The target is the gyrase inhibitor ParE from Gammaproteobacteria, with this sequence: MGKLYKLTRDAEKDLREVARYTLSSWGASTLKTYRKGLVKTFNDLSGNKSVGRHFSRRFPQLLVTRYRYHYIFYVVDTAEKPVVIGMIHEKRDMVNHLAERLS

The starting design is an antibody Fv, numbered sequentially along each chain: VH: EVQLVESGGGVVQPGRSLRLSCAASGFTSNGGASHWVRQAPGKGPEWVAVINQRYGYKHSADSVKGRFTISRDNSFNTLYLQMNSLGPEDTAVYYCARYNSVVTSSGDLTVRYFWGQGTLVTVSS VL: QSVLTQPPSVSGAPGQRVTISCTGSSSYMGDGSSVHWYQQLPGRAPKLLIFDNNKRPSGVPDRFSGSKSGTSASLAITGLQTEDEAYYYCQSSNIYTGTTVFGGGTKVTVL

The predicted pose of the binder on its target:
Amino acid sequence: MGKLYKLTRDAEKDLREVARYTLSSWGASTLKTYRKGLVKTFNDLSGNKSVGRHFSRRFPQLLVTRYRYHYIFYVVDTAEKPVVIGMIHEKRDMVNHLAERLS
Amino acid sequence: EVQLVESGGGVVQPGRSLRLSCAASGFTSNGGASHWVRQAPGKGPEWVAVINQRYGYKHSADSVKGRFTISRDNSFNTLYLQMNSLGPEDTAVYYCARYNSVVTSSGDLTVRYFWGQGTLVTVSS
Amino acid sequence: QSVLTQPPSVSGAPGQRVTISCTGSSSYMGDGSSVHWYQQLPGRAPKLLIFDNNKRPSGVPDRFSGSKSGTSASLAITGLQTEDEAYYYCQSSNIYTGTTVFGGGTKVTVL
């Protein structure tokens, strides 16, 4: 329950949008599977299990990783607890989508 | 036993340089951020710089940007602070601080913070 | 003057509860941020008391607790004891840049 990571309100909103789209497009069984993999991906952000790549020199703590069709944007604070700030579908414009959240 | 020991402090003239060292021992993990924090006489702590080698970033406070550089020697688990162009406003006790994160057997992340006892830097006016 | 605002002092009798507030802008205290609390006894280095808003390190008594709501955080000390007389500092960071700030400190006086 958030022991290994945090989500911002924007990230929670993104998750709800992904869940709604997945359910309406592919049904509950697909959503359940996607959610399990996503939670595992979030848990793997902490400790020594996974390290995303840097997204921007302007925001040196900002990291990006991928789960299936989505990029996951996160930061690692001083306590090394990952904070997920957003999820963006791989076909979307990452720069424009994040600009308002990063300003 | 986990220990952080700062060294390299002393009395210097304005405009001079010093390099502080922080030796770490007893840590079970290479992960985590390492910090320098200073405390001027009679004042509260002021953060100076951070380095996180696992995620490959470092950052320093605006008050020291361009003058101080944080670095770390992975082979000897030693943290450094190179301090150039020192002025009287840099007089303080300098602490290194590091946290150690561990994933427990239950899957929880736990974090322990450690601070050294500090090393005094005095910049004579 | 401090980026994070704390009251300069609080006091209480032994056994009582005191609270220390810490407030700041959303840049440091906003969504996703973590607030840490430090105790500093005279002549000693600061000691971590609460991390990640409300978590206690091993060896810190359970009479110390923390919370965060919006851009405000609070440290509570229940069952106040004479050894709790010290300075207490909150600390947070801008999660995007890593810039880290401390509050100005609060002196807790017992009696």

Every structure here is computed, as is every verdict on whether binding rises or falls; none is measured.

Were the binder to carry heavy-chain S101→D and light-chain N94→Y, how would it fare against the starting design?

Result: Likely far worse. S101 only grazes target E80, and N94 does the same at target Q61. The mutant has no reliable pose, so its contacts can't be read. Aspartate may be repelled by the nearby glutamate, or tyrosine may be too bulky, but the two effects can't be separated. The starting design remains the working design, which changes only when a mutant beats it.

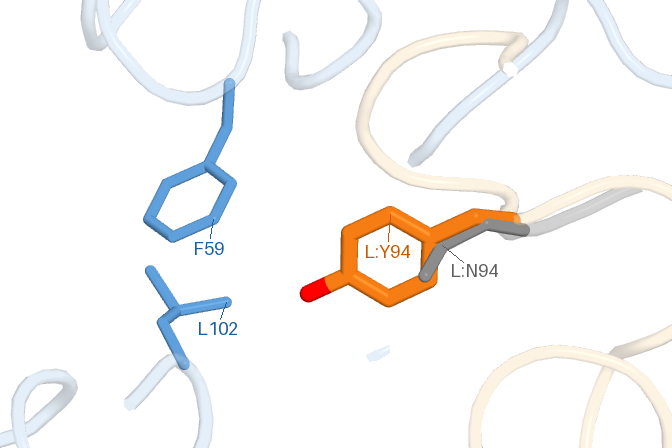
Light-chain N94→Y with target F59 and L102; in close-ups the old side chain is gray, the new one orange and the target's residues blue. The close-ups each come from a single predicted structure, whose polar contacts are dashed; the description keeps to bonds found in a majority of the models.

If a mutant with heavy-chain G31→D and Y57→G were built, would it beat the working design?

Result: Probably not; it is predicted to fall short. Y57 in CDR-H2 rests against target Q61 and hydrogen-bonds to both Q61 and the V76 backbone. Glycine keeps none of this. G31 just brushes target E80, and its replacement finds no lasting partner. The binder shifts, trading a heavy-chain backbone bond to E80 for light-chain bonds. Removing the ring is the likelier cause, though it isn't tested alone.

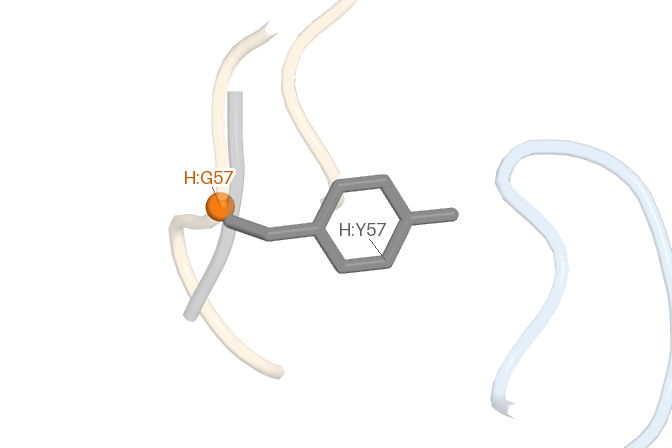
Heavy-chain Y57→G, with the old binder laid onto the new pose and no target residue close enough to draw.

True or false: would light-chain S93→H with I95→P cost the binder some of its binding?

Result: True, and the predicted loss is large. In CDR-L3, I95 makes a hydrophobic contact with target V75, while S93 sits at the edge of target T78. No dependable pose emerges for the mutant. Proline could distort the loop and histidine could crowd the target, so either might be responsible.

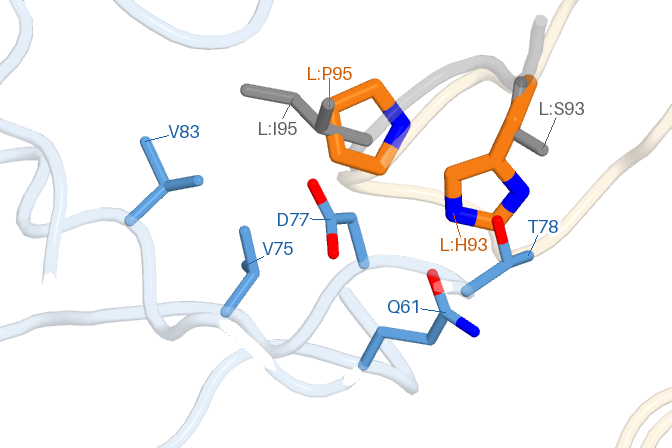
Light-chain I95→P and S93→H with target Q61, V75, D77, T78 and V83.

How would the binder fare with heavy-chain Y57→P alone?

Result: Likely far worse than the working design. Proline can't reproduce the tyrosine's hydrogen bonds or its broad contact with target Q61, and the mutant can't be placed with confidence. Glycine also removed the ring yet left a pose, so proline's constraint on the backbone may do additional harm.

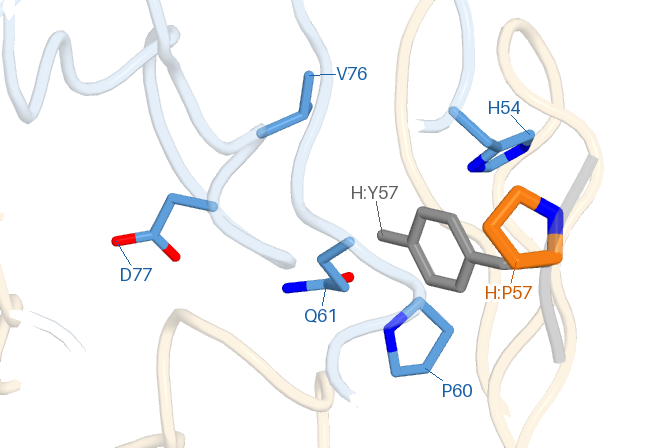
Heavy-chain Y57→P with target H54, P60, Q61, V76 and D77.

Would light-chain G32→R together with I95→E beat the working design?

Result: Probably not; predicted binding falls a long way, with no convincing pose. G32 in CDR-L1 lies just within reach of target K6, T8 and V83, so arginine would bring bulk and positive charge close to a lysine. Glutamate at 95 would put a charge against the hydrophobic target V75. Both are plausible culprits.

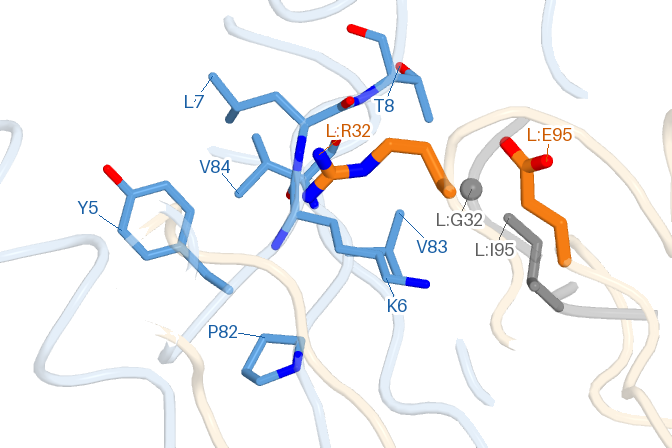
Light-chain G32→R and I95→E, laid onto the earlier design's pose, with target Y5, K6, L7, T8, P82, V83 and V84.

True or false: would light-chain Y96→Q weaken binding?

Result: True; the predicted drop is steep. Y96 in CDR-L3 lies against target I85 and L102, and with glutamine the binder has no trustworthy pose. Those two greasy side chains probably need the broad face of a ring, which a flexible, polar amide can't supply.

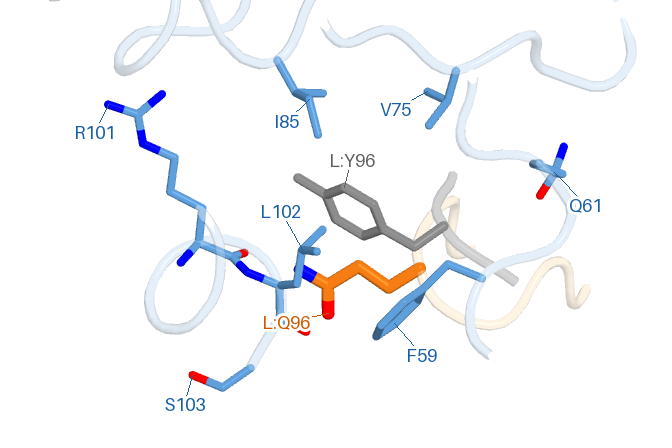
Light-chain Y96→Q, laid onto the earlier design's pose, with target F59, Q61, V75, I85, R101, L102 and S103.

Were the binder to carry light-chain G32→M, how would it compare?

Result: Likely far worse. Glycine's contacts with target K6, T8 and V83 are faint, yet methionine leaves the complex without a reliable pose. Methionine is uncharged, so repulsion can't be the reason. More likely there is no room for a long side chain, or the loop needs a shape that glycine allows. Either would also fit the arginine mutant.

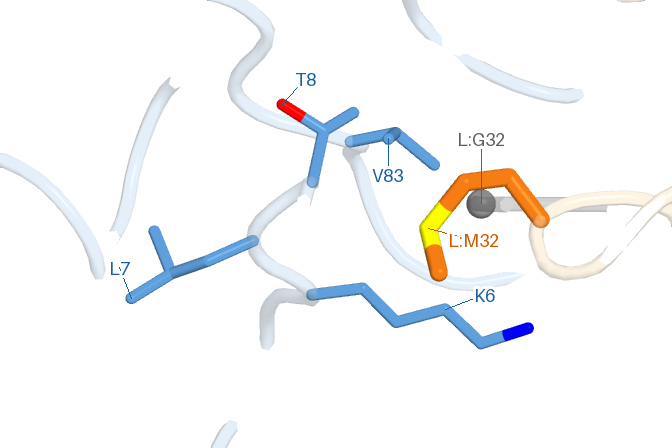
Light-chain G32→M with target K6, L7, T8 and V83.

Assuming light-chain D31→P were built, would it outdo the working design?

Result: Probably not; it is predicted to fall far short. D31 in CDR-L1 nestles against target T8 and R9 and hydrogen-bonds to the R9 backbone. A carboxylate suits a spot where a helix begins, since backbone NH groups are exposed there. Proline has no such acceptor and stiffens the loop, which may explain why no clear pose is found.

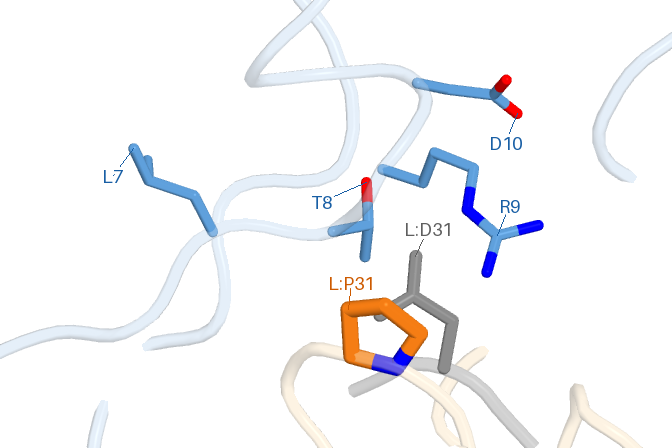
Light-chain D31→P with target L7, T8, R9 and D10.

True or false: would heavy-chain Y57→F with light-chain D31→L cost binding?

Result: True, with a large predicted loss and no dependable pose. Phenylalanine keeps the ring that meets target Q61 but drops its hydrogen-bonding hydroxyl. Leucine is roughly aspartate's shape but can't bond to the target R9 backbone. Polar groups seem to matter at one site or both, and this pair can't say which.

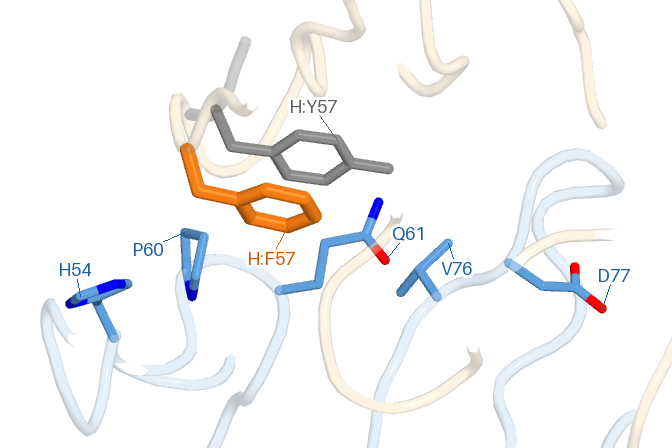
Heavy-chain Y57→F with target H54, P60, Q61, V76 and D77.

How would the binder fare with heavy-chain S101→R and light-chain K55→N?

Result: Likely better. Where serine merely grazed target E80, the arginine in CDR-H3 lies along E80 and S46 and hydrogen-bonds to the S46 backbone. K55 in CDR-L2 sat near target K81, positive beside positive, whereas asparagine makes no lasting contact. The gain could come from longer reach, relieved repulsion or both. Both mutations join the working design.

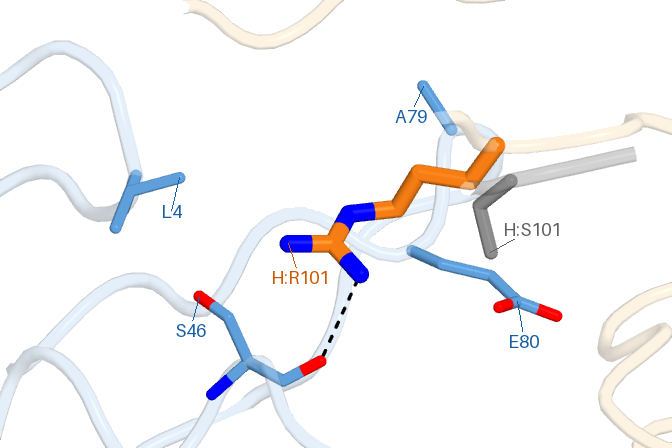
Heavy-chain S101→R with target L4, S46, A79 and E80.

Would light-chain S93→H, on its own, beat this updated working design?

Result: Probably not; predicted binding is much weaker. Serine only skims target T78, while histidine presses against target D77. The binder moves, and heavy-chain A33 loses its backbone hydrogen bond to target E80. The ring seems to fit only by displacing the binder, so it may also have hurt the earlier pairing with I95→P.

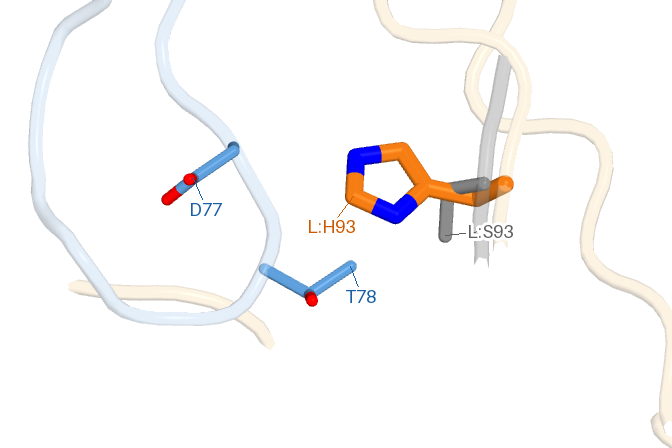
Light-chain S93→H with target D77 and T78.

True or false: would heavy-chain L109→A give up some binding?

Result: False; it is predicted to gain. In the working design this CDR-H3 leucine leans on target K81, while alanine just brushes target L4. Heavy-chain R101 now takes over the K81 contact, and heavy-chain V103 meets target S46. Several polar contacts go, including R101's bond to the S46 backbone and light-chain D52's salt bridge with target K6. The contacts don't clearly explain the gain, though a smaller residue may let the loop settle better. The mutation is kept.

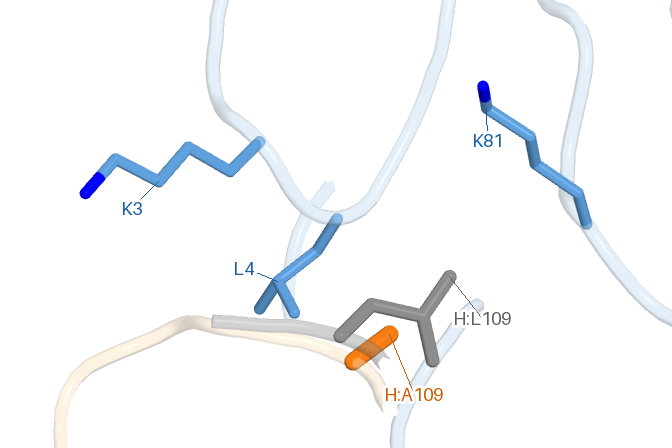
Heavy-chain L109→A with target K3, L4 and K81.

With that alanine in place, how would light-chain S93→H fare?

Result: Likely far worse. S93 now hydrogen-bonds to target T78, and histidine exchanges that bond for contact with target D77. The pose shifts again, and the heavy chain pays: A33 and N52 lose their hydrogen bonds to target E80, and H35 comes off T78. Similar behavior in two backgrounds suggests that this position needs a small side chain.

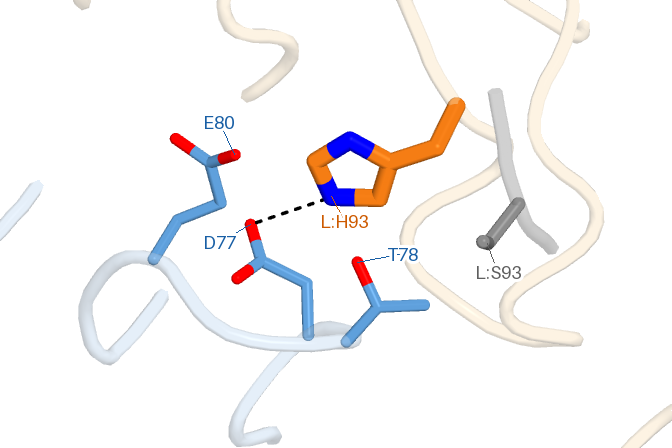
Light-chain S93→H with target D77, T78 and E80.

Would heavy-chain G107→W plus light-chain N94→H beat the working design?

Result: Probably not; it is predicted to bind less well. Glycine grazes target L4, and tryptophan, for all its size, only skims G2, K3 and L4. Histidine loses asparagine's faint touch on target Q61. The light chain gains polar contacts with target D77 and K6, but light-chain D31 loses a salt bridge to target R9, and heavy-chain Y57 its bond to the V76 backbone. Neither ring finds a firm seat, and the blame can't be divided.

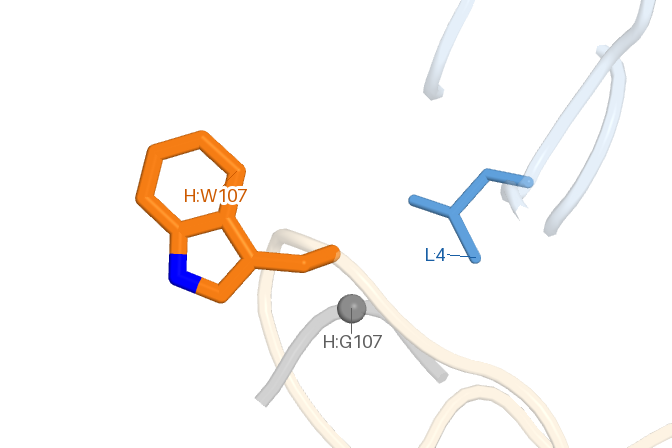
Heavy-chain G107→W with target L4.

True or false: would heavy-chain N52→R cost binding?

Result: False; predicted binding improves. The CDR-H2 asparagine hydrogen-bonds to target E80, whereas arginine forms a salt bridge with it and also lies against target V76. Heavy-chain R101 gains a bond to the target A79 backbone, though it sits near the like-charged K81, and heavy-chain A109 settles onto target L4. Heavy-chain G32 and A33 lose their backbone bonds to E80, and H35 leaves T78. A charged partner for E80, with added packing, apparently outweighs those losses. The mutation enters the working design.

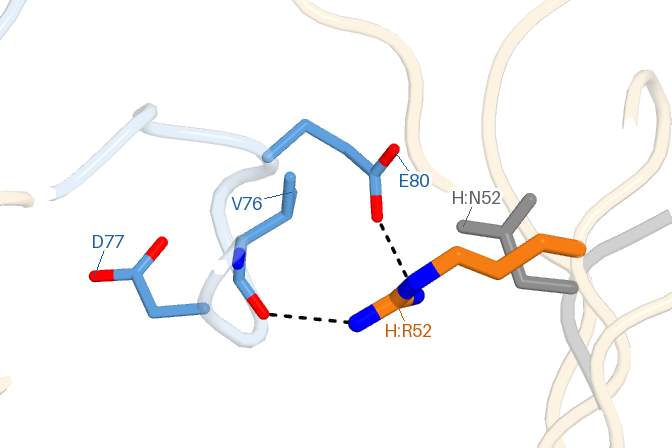
Heavy-chain N52→R with target V76, D77 and E80.

Were the binder now to carry light-chain D31→G, how would it do?

Result: Likely far worse. Aspartate here rests on target T8 and R9, and holds R9 through both a backbone hydrogen bond and a salt bridge. Glycine manages only a light touch on target K6. The damage spreads, with light-chain Y96 leaving target I85, light-chain D52 no longer resting on K81, and heavy-chain A109 leaving L4. D31 appears to steady much more than its own loop.

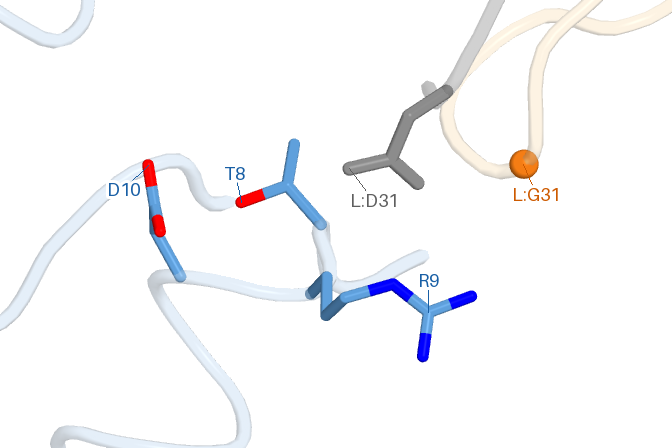
Light-chain D31→G with target T8, R9 and D10.

Assuming light-chain D31→S were built, would it beat the working design?

Result: Probably not; it is predicted to fall short, though by less than glycine. Serine bonds to target K6 through its backbone but keeps none of the contacts with T8 and R9. Light-chain Y96 again leaves target I85, and new contacts with target T78 and D77 don't compensate. Polarity alone seems insufficient; the position probably needs aspartate's charge and reach.

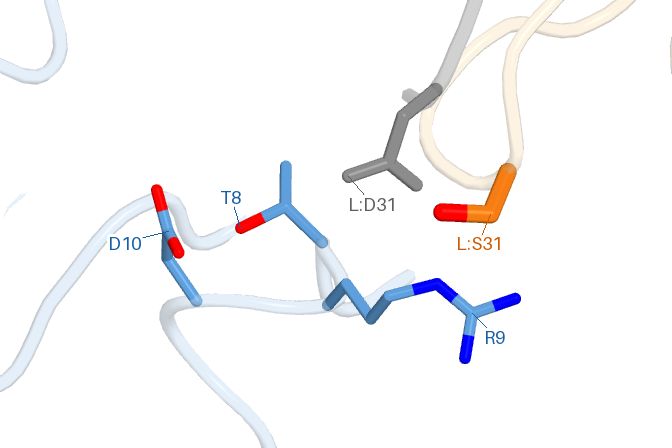
Light-chain D31→S with target T8, R9 and D10.

The best design overall carries heavy-chain N52→R, S101→R and L109→A, plus light-chain K55→N. It is predicted to bind far better than the starting design, with moderate confidence in the modelled interface. Its sequence is: VH: EVQLVESGGGVVQPGRSLRLSCAASGFTSNGGASHWVRQAPGKGPEWVAVIRQRYGYKHSADSVKGRFTISRDNSFNTLYLQMNSLGPEDTAVYYCARYNRVVTSSGDATVRYFWGQGTLVTVSS VL: QSVLTQPPSVSGAPGQRVTISCTGSSSYMGDGSSVHWYQQLPGRAPKLLIFDNNNRPSGVPDRFSGSKSGTSASLAITGLQTEDEAYYYCQSSNIYTGTTVFGGGTKVTVL

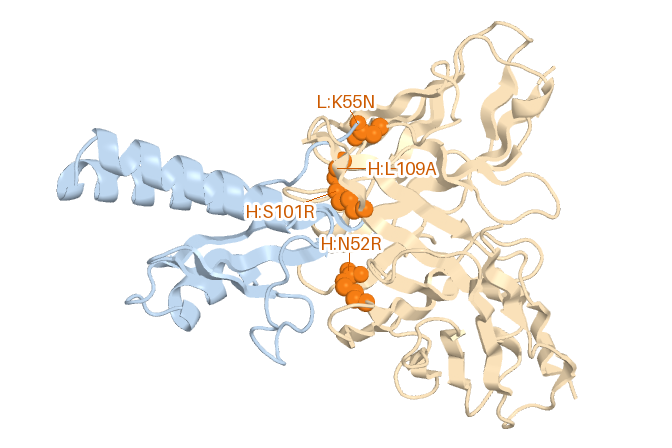
The whole final complex, with the target pale blue, the binder pale orange and side chains that differ from the start shown as orange spheres.

So what does ParE want from a binder? The predictions favor long, positive side chains around target E80. Heavy-chain R52 supplies the salt bridge, while heavy-chain R101 lies along E80 and K81 and hydrogen-bonds to neighboring residues. The evidence for R52 is cleaner, because R101 arrived together with the removal of light-chain K55. At target T8 and R9, the preference is for a negative charge, with aspartate at light-chain 31 ahead of every replacement tried.

The predictions also favor keeping light-chain Y96 against target I85 and L102, and heavy-chain Y57 against target H54, P60 and Q61. Hydrophobic light-chain I95 on target V75 looks worth preserving too, though it was never changed alone. Elsewhere, small residues are preferred: glycine at light-chain 32, serine at light-chain 93 to bond with target T78, and alanine at heavy-chain 109 beside target L4.

The things to avoid, on these predictions, are proline at the contacting loop positions tried, polar replacements on the hydrophobic patch, and bulk added simply because a residue makes little contact. Among the larger side chains tested, those in improved designs found a complementary partner without dislodging the rest of the binder.